The target is integrase from Ruegeria: MTEHHETSAHYKRVLFTLGRYRVAVCKDDLQWLFQQRVTVRTCAGARWRNLGYCTTRNALLRFQHRFLGVSSPELAALPDTFKAGGWN

The starting antibody Fv has a heavy chain (HC) and a light chain (LC), each numbered sequentially: VH: EVQLVESGGDLVKPGGSLKLSCAASGFTFSSYNMSWVRQTPDKRLEWVATIEYYGNYKYYPDSVKGRFTISRDNAKNTLYLQMSSLKSEDSAMYYCARNDRPYTFVPAYWGQGTLVTVSA VL: DIVMTQSPSSLTVTAGEKVTMSCTSSQSLLFSYRNKNFLTWYQQKPGQPPKVLIYWASTRYSGVPDRFTGSGSGTDFTLTISSVQAEDLAVYYCQNFKSWLFTFGGGTKLELK

Computed backbone of the complex, before any changes:
């Protein structure tokens, strides 16, 4: 199913989106994904490219600072290290 | 005890410049994000700027971007707001605020404010 | 931008009565991680700076009396004062923290007879 693929526009385990970037939980509930929206000419809509796989908030912050130049309240609300079961 | 003391508010003419200061004490200044929030005469609250604790990331709304610069001196425990190209709508009480903890944007501890009036 | 709307704009009650005030946002403030909401309530007494009352929509800040209760989720939030005291005369503001542009509601002024 396209909605279950981590790079899908319809992937449901997305924590937050900021502009052309988002943070998601991987399909196996093991880590965070830092992703970038990619414009494609398909009937399936936009897709997302994985830029980083992070088990710490500091690693996510480094990606977000690098690509967006800003922090965010959503990132600040995450625990220091990835913990399974935080998604609802 | 957390203390934040703003200064530098004044009467200025449109197009003028002004630098606000905020002296911080009672906490480890270099560990906290800091903000400026203003209250206009009609009692509306508006966020003005935030700076991260190392000083390398700064955030502004479009209404002040390019005109205002937030800065900090962690050695002096002081927060600054450099304002330029001031307009009448910038007239407000300017509050210095400490955000709750690193990476958060909740202004939890507020000073008493310094008044800025922009009029011809 | 997220627009925050508070109602009513003012409210007059007798001391000891229950007060309820509303804050709505133009977008959901719900965070998928642990179902937290990015909403803070502030109290501003006359001649004073604002103070935080409630953060994460429902968590009382240290030293805030039990009579203050925050509730709601998503786009609709409520501040309740279970038995209003004379010292609760203030303007109450809500603020969203979900976006880079942190917007405040217009406030609800609480007055006592």
């Amino acid at each position: 199913m396209t909605e279950h693929h981590e790079t899908s526009a319809h992937y449901k385990r997305v924590l937050f989106t900021l502009g052309r970037y988002r943070v998601a939980v991987c399909k196996d509930d093991l880590q965070w994904l830092f992703q970038q929206r990619v414009t494609v000419r398909t009937c399936a809509g936009a897709r997302w490219r994985n830029l980083g796989y992070c088990t710490t908030r500091n690693a996510l912050l480094r990606f977000q600072h690098r690509f967006l130049g800003v922090s965010s309240p959503e990132l600040a609300a995450l625990p220091d290290t990835f913990k399974a079961g935080g998604w609802n | 005890e957390v203390q934040l003391v703003e200064s530098g508010g004044d009467l200025v003419k449109p197009g003028g410049s002004l630098k606000l200061s905020c002296a911080a004490s009672g906490f480890t200044f270099s560990s906290y994000n800091m903000s400026w929030v203003r209250q206009t005469p009609d009692k509306r609250l508006e966020w003005v700027a935030t700076i991260e604790y190392y000083g390398n990331y700064k955030y502004y709304p479009d209404s002040v971007k390019g005109r205002f610069t937030i800065s900090r001196d962690n050695a002096k425990n002081t927060l600054y707001l450099q304002m330029s190209s001031l307009k009448s709508e910038d007239s407000a009480m300017y509050y210095c605020a400490r955000n709750d903890r690193p990476y958060t944007f909740v202004p939890a501890y507020w000073g008493q404010g310094t008044l800025v009036t922009v009029s011809a | 931008d997220i627009v925050m709307t508070q109602s009513p704009s003012s409210l007059t009650v007798t001391a000891g009565e229950k007060v309820t005030m509303s804050c709505t946002s133009s977008q959901s403030l719900l965070f998928s991680y642990r179902n937290k909401n990015f909403l803070t309530w502030y109290q501003q007494k006359p001649g004073q700076p604002p103070k935080v009352l409630i953060y994460w929509a429902s968590t009382r800040y240290s030293g805030v009396p039990d009579r203050f209760t925050g509730s709601g989720s998503g786009t609709d939030f409520t501040l309740t004062i279970s038995s209003v005291q004379a010292e609760d005369l203030a303007v109450y503001y809500c603020q969203n923290f979900k976006s880079w542009l942190f917007t405040f509601g217009g406030g609800t002024k609480l007055e006592l007879k």

All structures and effects on binding are computed predictions, not measurements.

The first variant changes E to F at HC position 52 and N to G at LC position 35. HC E52 hydrogen-bonds to target H65, and LC N35 rests against target N88. The predicted effect on binding is unfavorable. The variant cannot be placed reliably, though losing the hydrogen bond is a plausible cost. The starting design remains the reference, the best design so far.

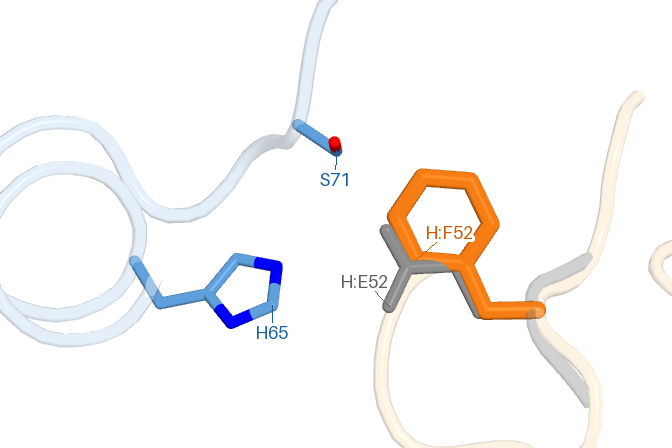
E to F at HC 52, overlaid on the reference pose near target H65 and S71, with the old side chain gray, the new one orange and target residues blue. The close-ups each come from a single predicted structure, whose polar contacts are dashed; only those that persist from model to model count as bonds in the text.

Next come R to L at LC position 34 and K to R at LC position 98. LC R34 contacts target G86, with a hydrogen bond between their backbones, while LC K98 grazes target E74. A large improvement in binding is probable. The pose shifts: LC L34 meets target A77, and LC R98 forms a salt bridge with target E74. LC Y33 leaves target P79 but gains packing with V25, a hydrogen bond to W32 and a backbone hydrogen bond with W87. Both the salt bridge and the reseated tyrosine may contribute. This variant becomes the reference.

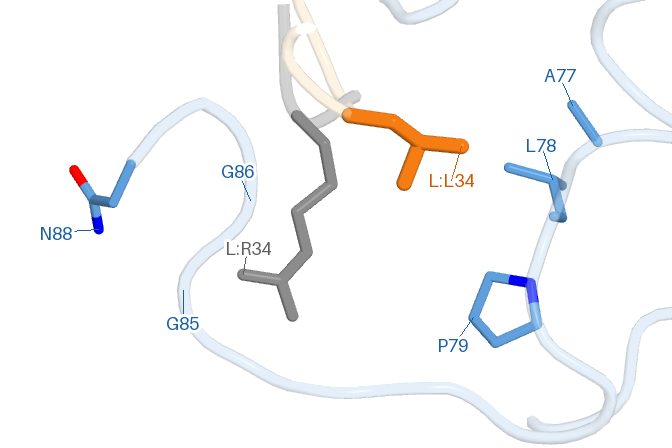
R to L at LC 34, near target A77, P79 and G86.

Now Y becomes S at HC position 103, and S becomes T at LC position 99. HC Y103 has no lasting target contact, and LC S99 only brushes target P73. According to the structural model, binding is essentially unaffected. The new residues are just as peripheral, which may explain this, although LC W100 loses contact with target S72. Neither substitution is kept.

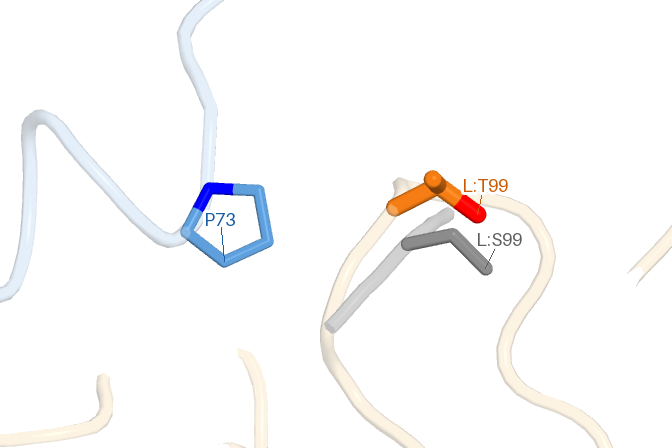
S to T at LC 99, beside target P73.

The same two substitutions return with L to N at LC position 101, where leucine makes no stable target contact. Carrying all three, the antibody is probably a stronger binder than the reference. HC S103 grazes target A76, LC T99 still brushes target P73, and LC N101 does not engage the target. LC F31 and W56 lose target A77, and LC W100 loses target S72. Comparison with the previous variant points to LC N101, at least in this combination, but the contacts do not explain why. All three enter the reference.

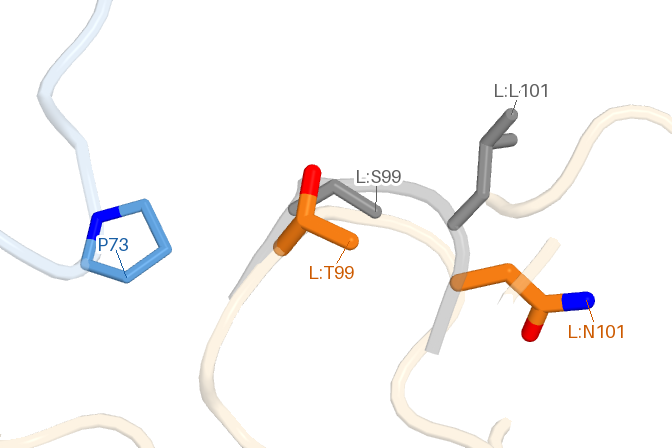
S to T at LC 99 and L to N at LC 101, with target P73.

Consider E to I at HC position 52 with T to D at HC position 104. The glutamate hydrogen-bonds to target H65, and the threonine lightly touches target A76. This variant is predicted to be a weaker binder. HC D104 gains a salt bridge with target R57, but HC I52 finds no steady partner. The new charge pair apparently does not repay the lost hydrogen bond, and the reference stands.

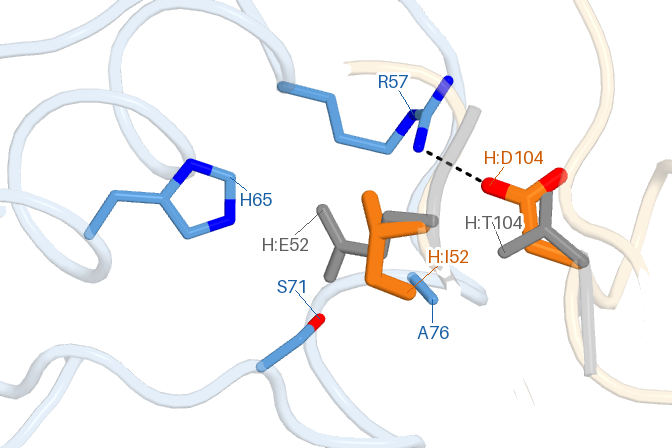
T to D at HC 104 and E to I at HC 52, near target R57, H65 and A76.

Another variant changes Y to F at LC position 33 and F to Y at LC position 97. LC Y33 nestles among target L15, V25, L78, G86 and W87, hydrogen-bonding to W32 and the W87 backbone. LC F97 grazes target P73. The computed effect is strongly unfavorable. LC F33 touches only target V14 and L15, while LC Y97 stays marginal. New contacts from HC Y53 to target N58 and LC L34 to target W87 do not rescue it. The hydroxyl of LC Y33 probably holds its ring in place.

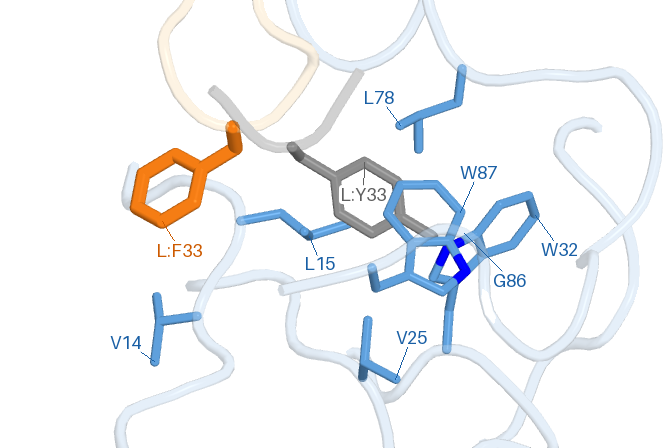
Y to F at LC 33, among target L15, V25, W32 and W87.

Next, F to Y at LC position 97 accompanies Y to L at LC position 33 and Y to F at HC position 57. The LC residues start with the contacts just described, and HC Y57 lies against target H65 and G69. Severe impairment of binding is probable. No dependable pose emerges, but leucine has neither the ring nor the hydroxyl of LC Y33, making it a likely contributor.

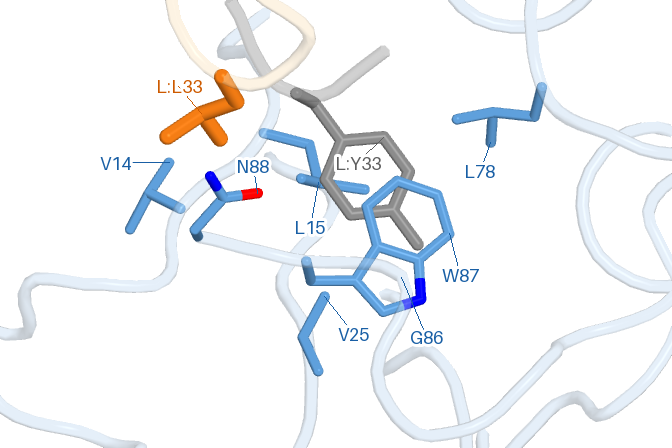
Y to L at LC 33, with target L15, V25, L78 and W87.

Take Y to L at HC position 59, F to K at LC position 38 and T to N at LC position 99. HC Y59 contacts target V70 and S71 and hydrogen-bonds to the S71 backbone. LC F38 covers target P73, E74 and A77, and LC T99 brushes target P73. According to the structural model, binding decreases sharply. The new contacts are uncertain, but removing two aromatic rings plausibly costs much of the packing here.

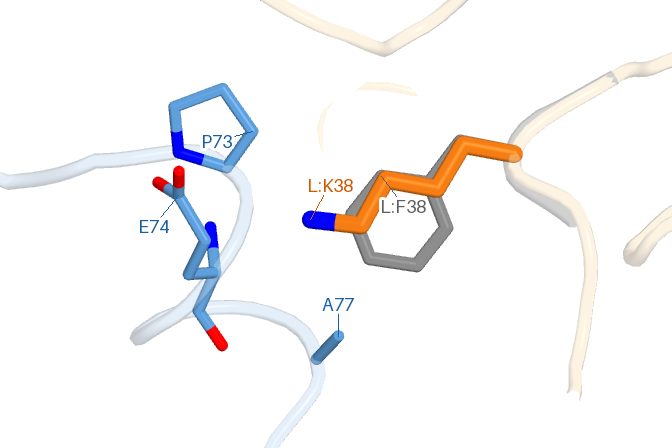
F to K at LC 38, overlaid on the reference pose near target P73, E74 and A77.

The following variant has Y to L at HC position 57, and F to Y at both HC position 105 and LC position 31. HC Y57 touches target H65 and G69, HC F105 touches target P73 and A76, and LC F31 touches target L15, F16, E74 and L78. Carrying these substitutions, the antibody is probably a much weaker binder. HC L57 contacts target H65 and V70, and HC Y105 adds a hydrogen bond to target S71. LC Y31 bonds to the target E74 backbone and reaches A77, but abandons L15, F16 and L78. Hydrogen bonds to target H65 and W87 also disappear. The added hydroxyls seem a poor exchange for the lost hydrophobic packing.

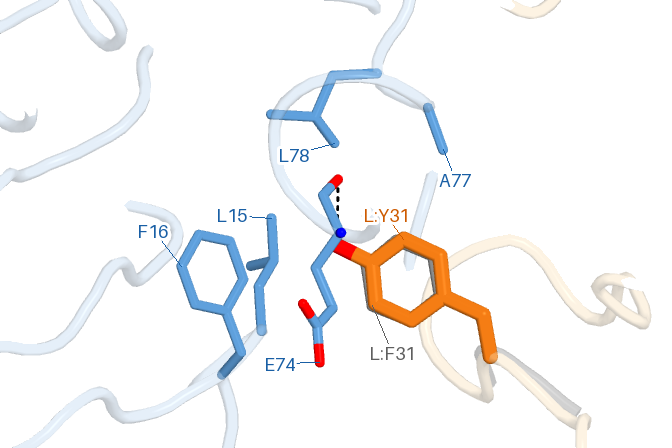
F to Y at LC 31, near target L15, F16, E74 and L78.

Now S becomes G at HC position 103, and L reverts to R at LC position 34. The serine grazes target A76, and the leucine rests on target A77. This variant is expected to bind far more weakly. LC R34 regains its backbone bond with target G86, and the backbones of HC G103 and P102 bond to target R57. However, LC Y33 loses target V25 and W32, and LC F31 loses target L15. This mirrors the second variant and suggests that LC L34 helps seat the neighboring tyrosine.

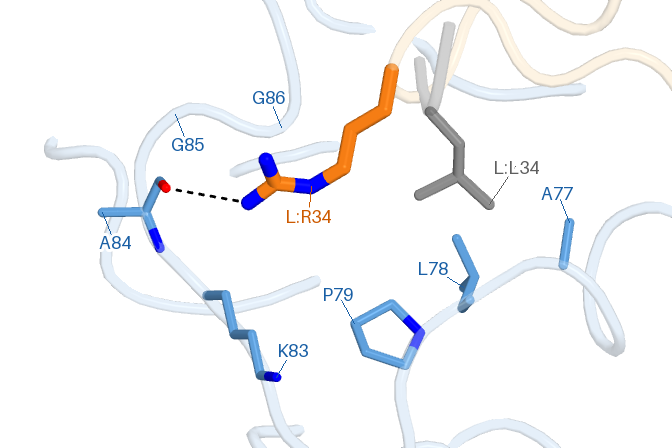
L to R at LC 34, near target A77, P79 and G86.

Next are S to V at HC position 103 and F to S at HC position 105. The serine brushes target A76, while the phenylalanine covers target P73 and A76. The predicted effect is strongly unfavorable. HC V103 has no steady contact, and HC S105 only skims target A76. HC E52 and Y59 lose their hydrogen bonds, and HC Y57 loses target G69. The ring may therefore brace the wider HC contact surface.

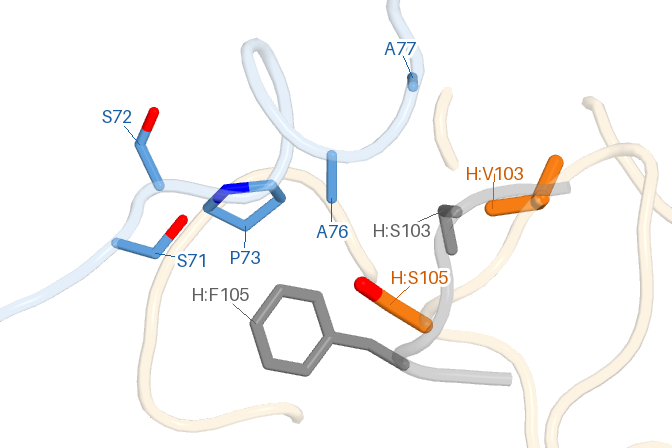
F to S at HC 105 and S to V at HC 103, near target P73 and A76.

Consider S to V at LC position 32 with F to L at LC position 102. The serine grazes target W87, and the phenylalanine presses against target P73. Impaired binding is probable. Neither new residue holds a contact, and LC Y33 loses its backbone bond with target W87, though LC F31 and W56 gain target A77. Leucine may be too short to reach the proline, and valine may disturb its loop.

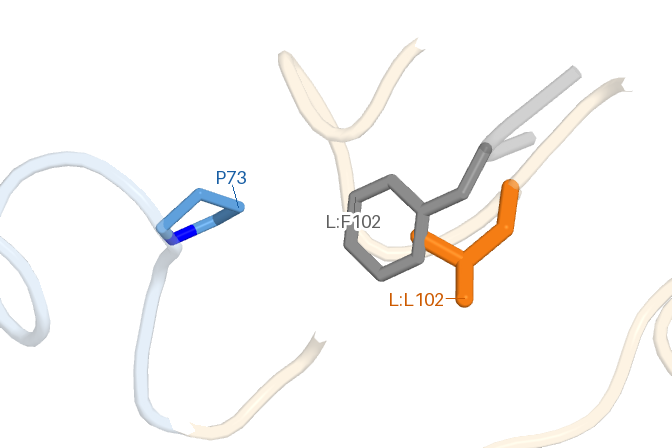
F to L at LC 102, beside target P73.

Another variant combines Y to F at HC position 59, R to Y at HC position 101 and F to P at LC position 102. HC Y59 contacts target V70 and bonds to the S71 backbone. HC R101 forms a salt bridge with target D80, close to the like-charged target R57, and LC F102 contacts target P73. According to the structural model, binding decreases greatly. HC F59 keeps only target V70, the other two positions disengage, and HC E52 loses target H65. Any of these losses could matter.

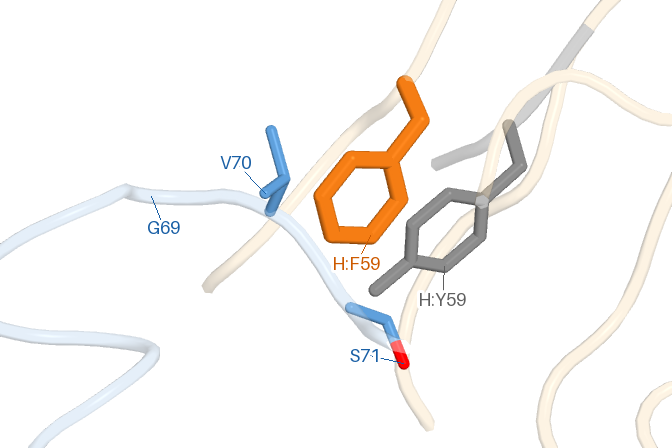
Y to F at HC 59, near target G69, V70 and S71.

Y to F at LC position 33 now comes with S to N at LC position 32. The tyrosine sits in its pocket, bonded to target W32, and the serine brushes target W87. Carrying this pair, the antibody is probably a far weaker binder. LC F33 retains only target L15, and LC N32 has no stable partner. Both variants with LC F33 lose the same pocket contacts, strengthening the inference that the hydroxyl matters.

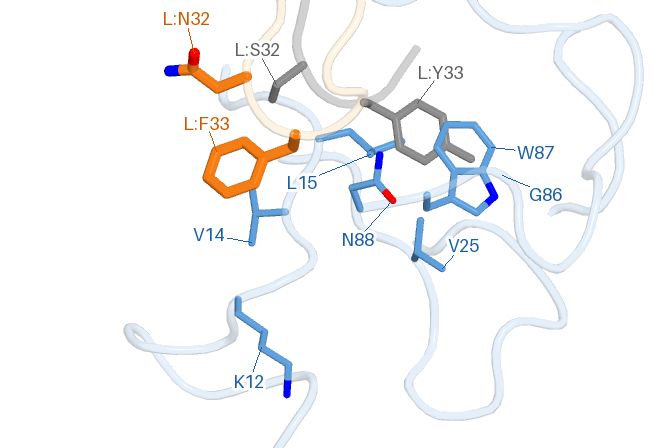
Y to F at LC 33 and S to N at LC 32, near target L15, V25 and W87.

Take Y to I at LC position 33 with R to N at LC position 98. The tyrosine bonds to target W32 and W87, and the arginine pairs with target E74. This variant is predicted to be a much weaker binder. Its pose is uncertain, but isoleucine cannot supply a side-chain hydrogen bond and asparagine cannot form a salt bridge, so both may contribute.

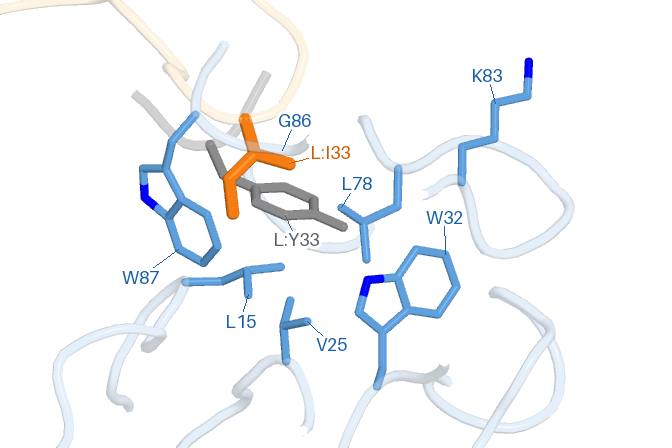
Y to I at LC 33, overlaid on the reference pose near target V25, W32 and W87.

Now Y becomes F at HC position 57, F becomes V at LC position 31, and L becomes V at LC position 34. HC Y57 contacts target H65 and G69, LC F31 contacts target L15, F16, E74 and L78, and LC L34 contacts target A77. The computed effect is strongly unfavorable. There is no trustworthy pose to inspect, though the smaller valines may leave hydrophobic surface uncovered.

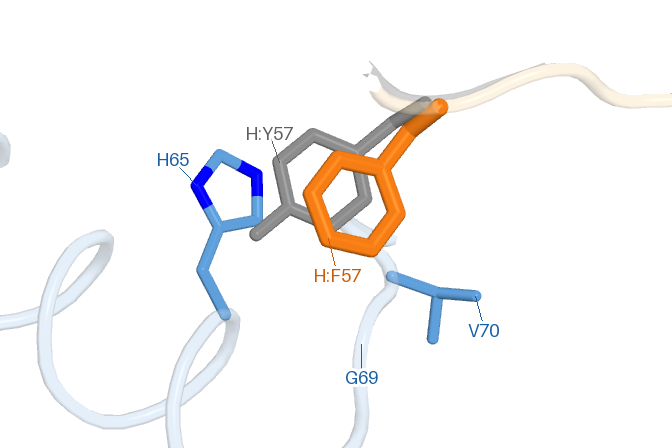
Y to F at HC 57, overlaid on the reference pose near target H65, G69 and V70.

The best design overall is the fourth variant, carrying HC S103 and LC L34, R98, T99 and N101. It is predicted to bind far better than the start, with moderate confidence in its modelled interface. Its sequence is: VH: EVQLVESGGDLVKPGGSLKLSCAASGFTFSSYNMSWVRQTPDKRLEWVATIEYYGNYKYYPDSVKGRFTISRDNAKNTLYLQMSSLKSEDSAMYYCARNDRPSTFVPAYWGQGTLVTVSA VL: DIVMTQSPSSLTVTAGEKVTMSCTSSQSLLFSYLNKNFLTWYQQKPGQPPKVLIYWASTRYSGVPDRFTGSGSGTDFTLTISSVQAEDLAVYYCQNFRTWNFTFGGGTKLELK

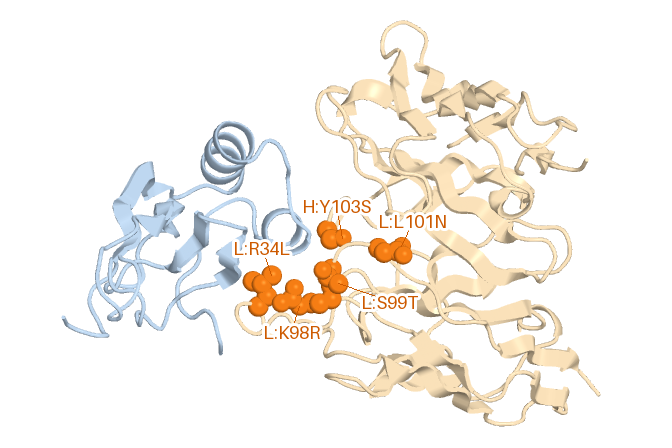
The final complex, with the target pale blue, the binder pale orange and side chains that differ from the start as orange spheres.

For this target, the predictions favor tyrosine at LC 33, with its ring among hydrophobic residues and its hydroxyl available to target W32. They favor phenylalanine at LC 31 against target L15, F16 and L78, leucine at LC 34 on target A77, and arginine at LC 98 opposite target E74. Aromatic rings at HC 105 and LC 38, 100 and 102 surround target P73. HC E52 and Y59 supply hydrogen bonds to target H65 and S71, HC Y57 adds packing, and HC R101 pairs with target D80. Asparagine at LC 101 appears helpful without direct contact.

Because substitutions come in groups, most of these assignments are inferences. The predictions disfavor shrinking the contacting rings, removing the LC 33 hydroxyl, making HC 52 hydrophobic, and gaining new polar contacts at the expense of established packing.